# Fitting a minibinder to a fructose PTS IIA component

How does a small protein hold on to a surface that is only partly greasy? At this site on the PTS system fructose subfamily IIA component from Enterobacteriaceae, leucines and alanines lie among serines, threonines, glutamines and a few charges. A binder has to balance covering nonpolar surface against leaving polar groups with partners.

Target sequence: MTQLVLLSHGDIAVAIRDAAFDILGPRNNVHALALRVGDSPQSLALTLHTLLSPSADEPAVLMCDIAGGTPANVALKYGLQHPQTTVFAGLNLSMVLACMQDNSSYLSATDLLQAAHDGIIDISAKARNLTNRGQA

Starting minibinder, 91 residues: SRIKIGKKLLEELAEEDQYKGLPKDVAEDLILKAFESDPKNVKEFKEKFKDILKEAKKDAKKNGVDVKKLNKQIDKLLELGNKVAEKYYEN

Structure prediction before any mutation:
Amino acid sequence: MTQLVLLSHGDIAVAIRDAAFDILGPRNNVHALALRVGDSPQSLALTLHTLLSPSADEPAVLMCDIAGGTPANVALKYGLQHPQTTVFAGLNLSMVLACMQDNSSYLSATDLLQAAHDGIIDISAKARNLTNRGQA
Amino acid sequence: SRIKIGKKLLEELAEEDQYKGLPKDVAEDLILKAFESDPKNVKEFKEKFKDILKEAKKDAKKNGVDVKKLNKQIDKLLELGNKVAEKYYEN
């Protein structure tokens, strides 16, 4: 079963997982790892490896809060060692929900990136464009 | 340098069957962190490494990882790091 792991500074990953579980229900293959004040990169790496060790040959998707931070660096180092693991930065609720809703099929990296980007919308501009079309 | 020697010893020792399930990059990072404290002998290394692993275990438990799996990995990491130290300081 494909594993989804959210990684973040502080509790961002935990909060997003909990929100996603409130919307779609809990999943045993969806995890959230926090890097808290005082935690080391090595302890986060150990945590990630311990979490995924029974599934190391299975596909995994790692979603990190921001590129270039410690969670992303730890996740990327893991992904470079595990060819079936894909690592994203720019974690948002939209990409987590898209990943969770497709329980029986594989989302490609392209499809997941599209879902993440589709969730980032200037909705006021969109509303104004609809108003302008109605007047044209 | 001690970092190059430590990495080489780790690569050789980590091939033993009891260590095949360990994440070698994580083991390397933790062992090198202990060497960065500039321990003078095997005893100082082992004390520092045990503290490093204790802190890593504490942090991992906060994220709700399976304690039995974590303890198995910590025990193997401790044994591996101690063997690296024993070989490094034997000369």

The structures here were computed, and each mutation's effect was inferred from how a model rated the interface, with nothing measured.

The binder initially lay across the target helix carrying Q42 to S53. Its second helix and the preceding loop met target Q42, A45, L46, H49, K77 and Q81. Its third helix covered target D39, S43 and T47, while the next loop and fourth helix reached L46, T50 and P54. Mutations always refer to the binder, and each variant was compared with the parent sequence, the best design up to that point.

## The second helix and the loop before it

L30F scored above the starting design and became the parent sequence. In the second helix, leucine had touched only target Q42, whereas phenylalanine also reached L46. Covering that leucine with a ring probably outweighed losses elsewhere, including a hydrogen bond from binder Q73 to target T50.

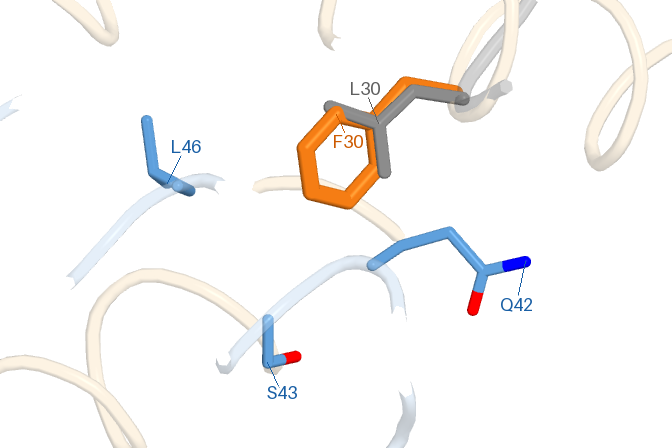
L30F beside target Q42, S43 and L46, with the old side chain gray, the new one orange and target residues blue. Each close-up shows one of several predicted models, with close polar atoms joined by dashes; the discussion ignores those that don't recur across predictions.

With P23F+K33Y, the modelled interface improved, and both mutations were kept. The loop proline had met target H49 alone, while phenylalanine spread across H49, T50 and S53. Tyrosine settled against target Q42, which lysine had only grazed. Flat rings can lie against polar side chains as well as greasy ones, so either may have helped.

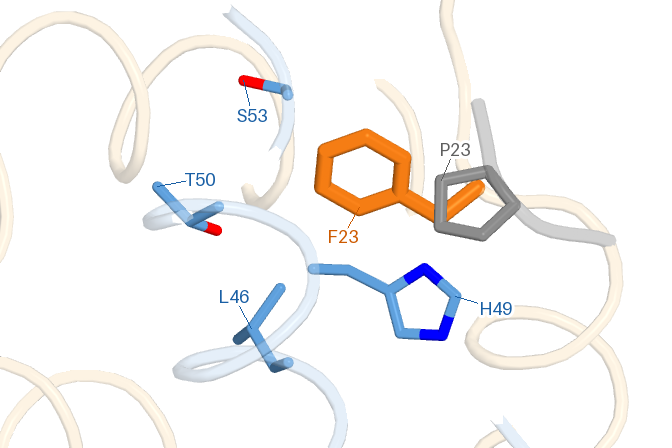
P23F with target L46, H49, T50 and S53.

V26E+L77K scored far below the parent sequence, and the model could no longer place the binder reliably. V26 had nestled against target A45, L46 and H49, while binder L77 was marginal to the interface. Burying a charge at position 26 is a plausible cause, though the lysine could also have unsettled the binder's fourth helix.

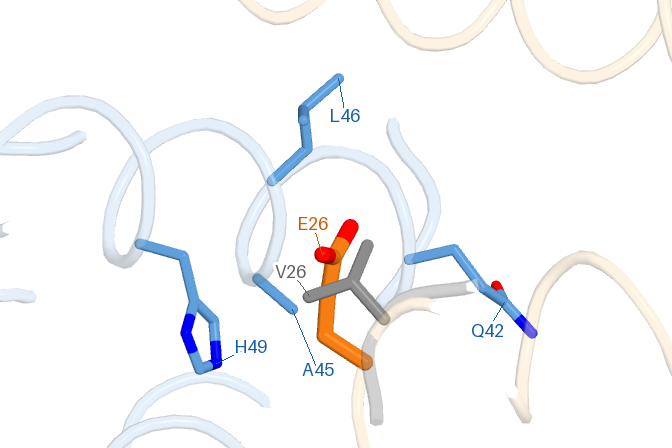
V26E with target Q42, A45, L46 and H49.

## The third and fourth helices

The predicted effect of D59F+K69I was positive, and the pair entered the parent sequence. D59 had hydrogen-bonded to target S43 but sat near another negative charge, target D39. Phenylalanine removed that pairing and lay across D39, S43, L44 and T47. In the fourth helix, isoleucine added target T50 to the lysine's contact with P54. Less repulsion and more buried surface probably compensated for lost polar contacts, including binder K62's salt bridge to target D39.

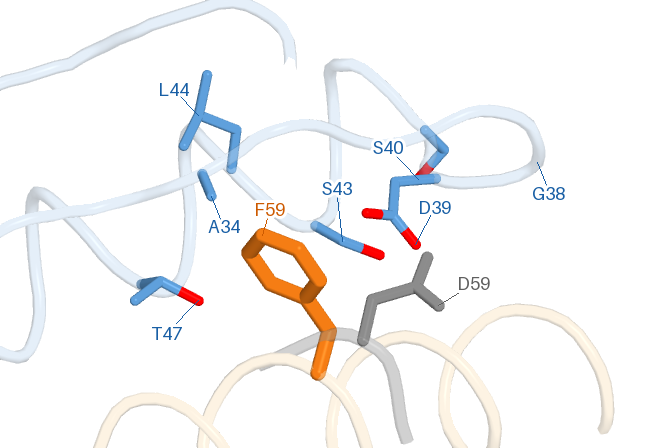
D59F with target A34, G38, D39, S40, S43, L44 and T47.

D25I+A60V was far inferior by the score. Each new side chain gained a neighbor: I25 touched target K77 as well as Q81, and V60 touched L46 as well as T47. However, binder F59 and V65 both lost target T47. The branched valine may have crowded a tight spot, although removing the aspartate could also have mattered.

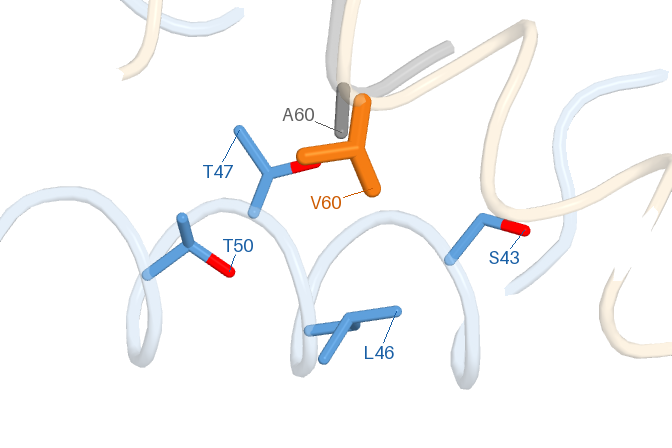
A60V with target S43, L46, T47 and T50.

## Around target Q42, L46 and K77

The modelled interface deteriorated sharply with V26I+D29T, leaving no trustworthy binding position. Isoleucine added a carbon where valine had fitted against target A45, L46 and H49, and threonine removed the charge behind D29's salt bridge to target K77. Crowding, the missing charge or both could have been responsible.

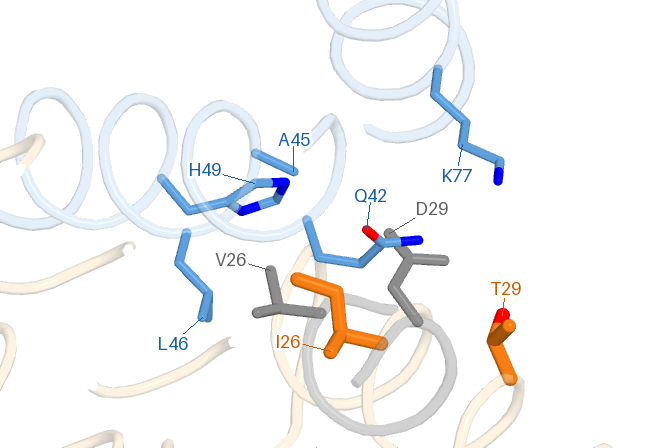
V26I+D29T with target Q42, A45, L46, H49 and K77.

D29W+F30H also scored far below the parent sequence. Tryptophan traded the salt bridge for broad contact with target P41, Q42, A45, V74 and K77. Histidine hydrogen-bonded to the backbone of target Q42 but lost L46. The binder shifted, and its F23 left target T50 and S53, suggesting that the added bulk came at the expense of the overall fit.

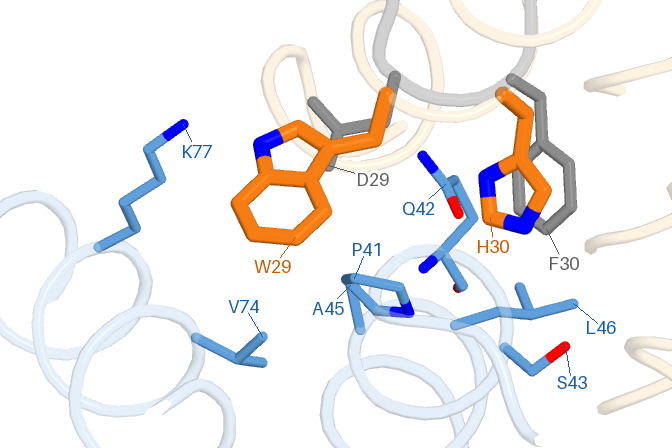
D29W+F30H with target P41, Q42, S43, A45, L46, V74 and K77.

For F30Y+N63V, the predicted effect was strongly negative. Tyrosine formed backbone hydrogen bonds to target Q42 and S43 but, like histidine, gave up L46. In the third helix, valine kept the asparagine's neighbors, target L33 and T47. Position 30 seemed to prefer a wholly nonpolar ring, though neither polar ring was tried alone.

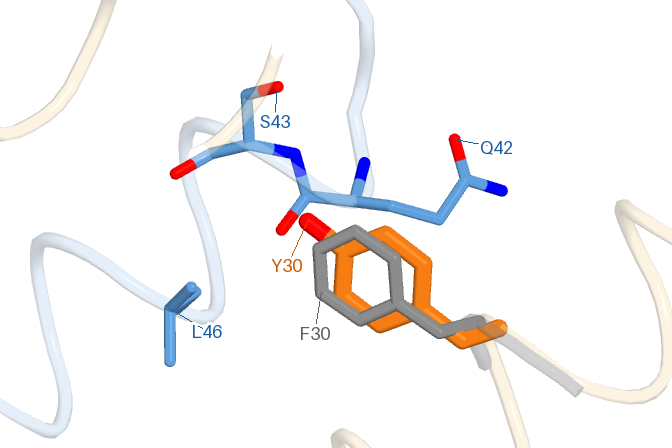
F30Y with target Q42, S43 and L46.

## Across the target helix, from S43 to S53

F23H+F59N was much inferior by the score. H23 hydrogen-bonded to target H49 but no longer covered T50 or S53. N59 hydrogen-bonded to target D39 and S43 but left L44 and T47. Such bonds must compete with water, and they apparently could not replace the surface the two phenylalanines had covered.

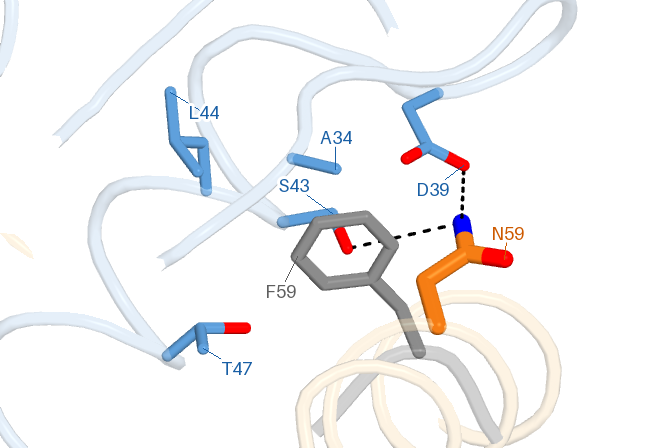
F59N with target A34, D39, S43, L44 and T47.

D29N+Y33L fell far below the parent sequence, with no dependable model of the complex. Asparagine resembles aspartate in shape but cannot form the salt bridge to target K77, and leucine removed the ring that had rested on target Q42. All three replacements of D29 had now fared badly, which suggests its charge mattered, although each came with another mutation.

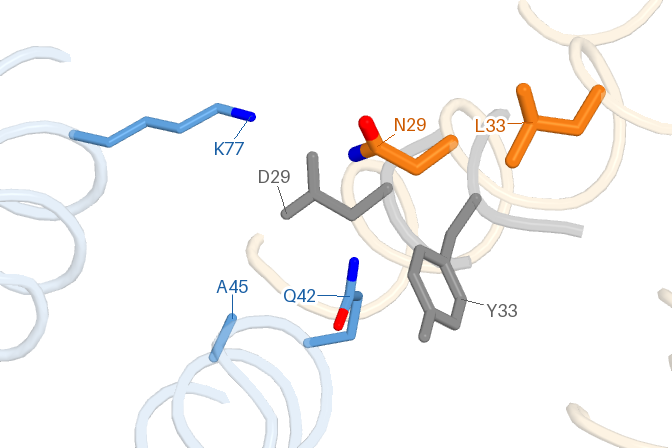
D29N+Y33L laid onto the earlier design's pose, with target Q42, A45 and K77.

F59L alone scored below the parent sequence. Leucine still touched target D39 and S43 but missed L44 and T47, and binder V65 lost T47 too. Since leucine is also nonpolar and uncharged, the ring's size and shape appeared to count for something beyond relieving the original repulsion.

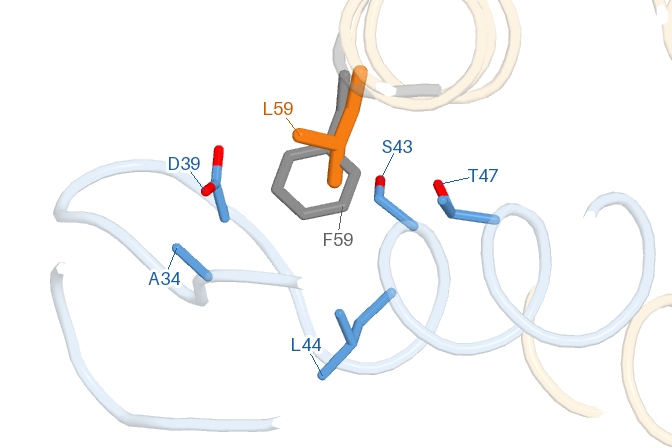
F59L with target A34, D39, S43, L44 and T47.

With V26G+I74A, the modelled interface deteriorated greatly. Glycine lost the valine's contacts with target A45 and L46 and only brushed H49, while alanine lost the isoleucine's faint touch on L46. The binder moved, pulling F23 off all its target partners. Position 26 may have acted as a close-fitting support, but either mutation could also have loosened the binder's own helices.

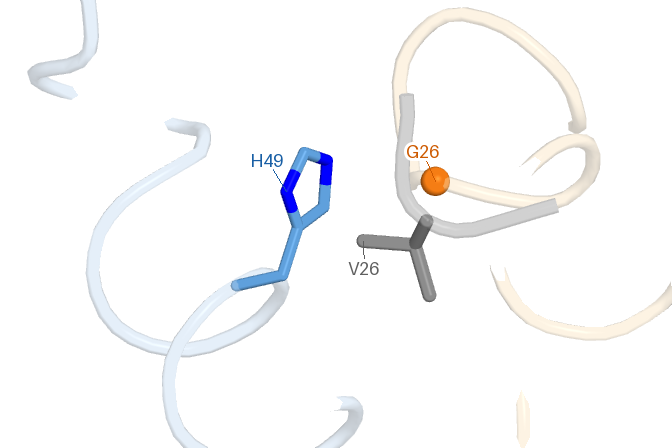
V26G near target H49, with the old binder laid onto the new pose.

The predicted effect of F23I+F59L was strongly negative. I23 found no stable partner where the ring had covered target H49, T50 and S53. L59 reached target L44 this time but still missed T47. The drop was larger than for F59L alone, pointing to an additional cost at position 23.

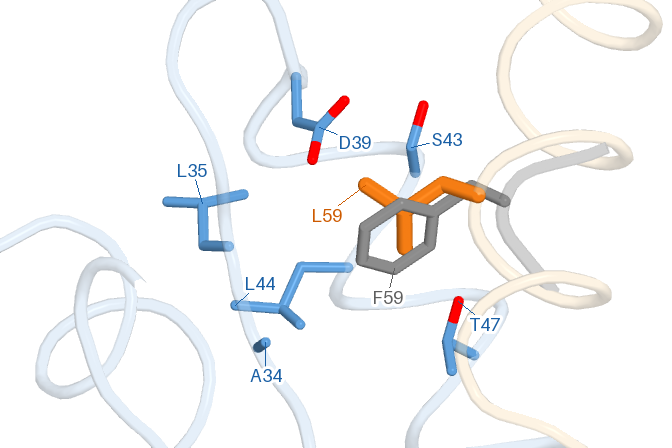
F59L with target A34, L35, D39, S43, L44 and T47.

## Around target T47, T50 and L33

Q73M scored far below the parent sequence. In the fourth helix, glutamine had only skimmed target L46, whereas methionine pressed against L46 and T50. Meanwhile, binder F23 lost target T50 and V65 lost T47. Methionine may have displaced better packing, though these small changes do not fully explain so large a drop.

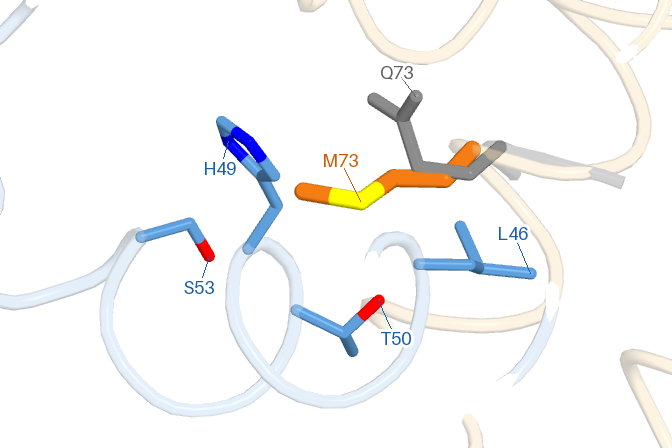
Q73M with target L46, H49, T50 and S53.

K62L+V65N was far inferior by the score. Leucine removed a positive charge near target R36 but made no lasting contact. In the loop after the third helix, valine had rested on target T47, T50 and L51, while asparagine only grazed L33, T47 and L51. Losing that nonpolar packing probably outweighed any relief of repulsion.

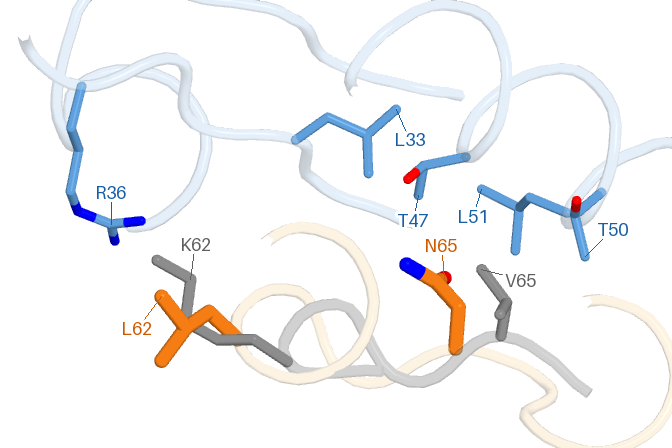
K62L+V65N with target L33, R36, T47, T50 and L51.

The modelled interface deteriorated with N63H+I69Y. Histidine kept target L33 and hydrogen-bonded to the backbone of A34, but lost T47, as did binder V65. Tyrosine retained target T50 and P54 and added a hydrogen bond to S53. The new bonds may not have repaid the uncovering of T47.

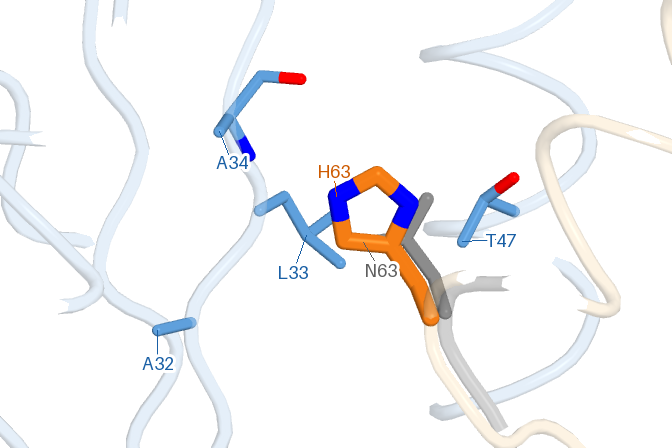
N63H with target A32, L33, A34 and T47.

## Around target H49 and S43

F23S scored below the parent sequence. Serine still touched target H49 but was too short to reach T50 or S53. As a single mutation, it showed that the phenylalanine contributed to the prediction, most likely by spanning all three.

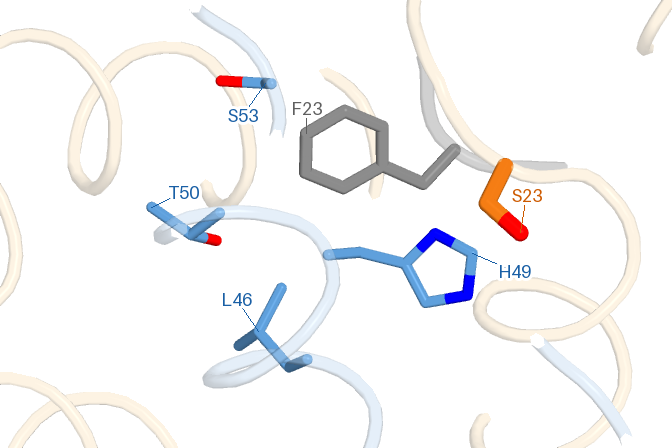
F23S with target L46, H49, T50 and S53.

F23L+F59L had a strongly negative predicted effect. L23 made no sustained contact, although neighboring binder L22 picked up target H49, and L59 covered only target D39 and S43. The result was again worse than for F59L alone, suggesting that a branched nonpolar side chain could not stand in for the ring at position 23.

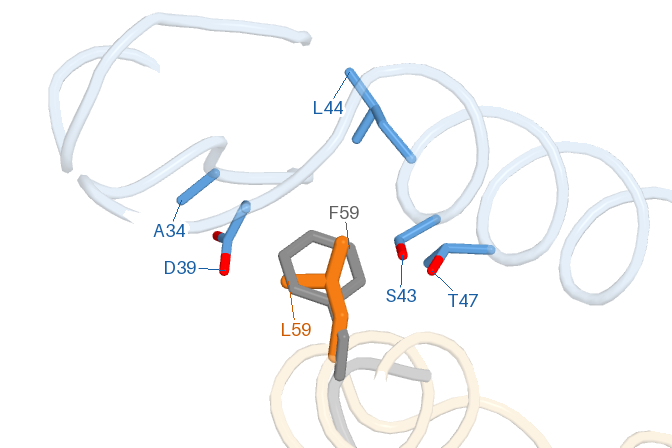
F59L with target A34, D39, S43, L44 and T47.

## The complete interface

The best design combined P23F+L30F+K33Y+D59F+K69I. It scored far above the starting design, with a confidently predicted interface.

Final sequence: SRIKIGKKLLEELAEEDQYKGLFKDVAEDFILYAFESDPKNVKEFKEKFKDILKEAKKFAKKNGVDVKILNKQIDKLLELGNKVAEKYYEN

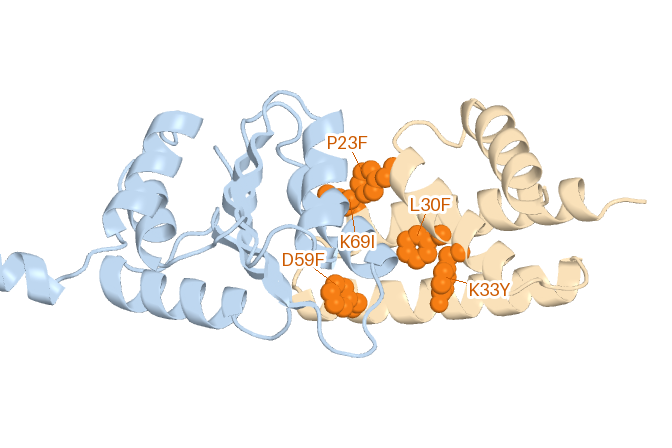
The whole final complex, with the target pale blue, the binder pale orange and side chains that differ from the start as orange spheres.

## What this target wants from a binder

The predictions favored three phenylalanines: F23 over target H49, T50 and S53, F30 against Q42 and L46, and F59 across D39, S43, L44 and T47. Each had support from a single mutation. Binder Y33 on target Q42 and I69 on T50 and P54 arrived in successful pairs, so their own contributions remained uncertain.

Around the rings, the predictions favored keeping compact nonpolar side chains: V26 against target A45, L46 and H49, A60 against T47, and V65 against T47, T50 and L51. They also favored an acid at position 29, facing target K77. These preferences rested on paired mutations and are less certain.

The changes to avoid, by these predictions, were shrinking the rings, trading their coverage for hydrogen bonds, making positions 26 or 65 polar, and adding nonpolar bulk at 60 or 73. Extra contacts often accompanied a poorer modelled interface when neighboring binder residues lost their hold on target T47 or T50.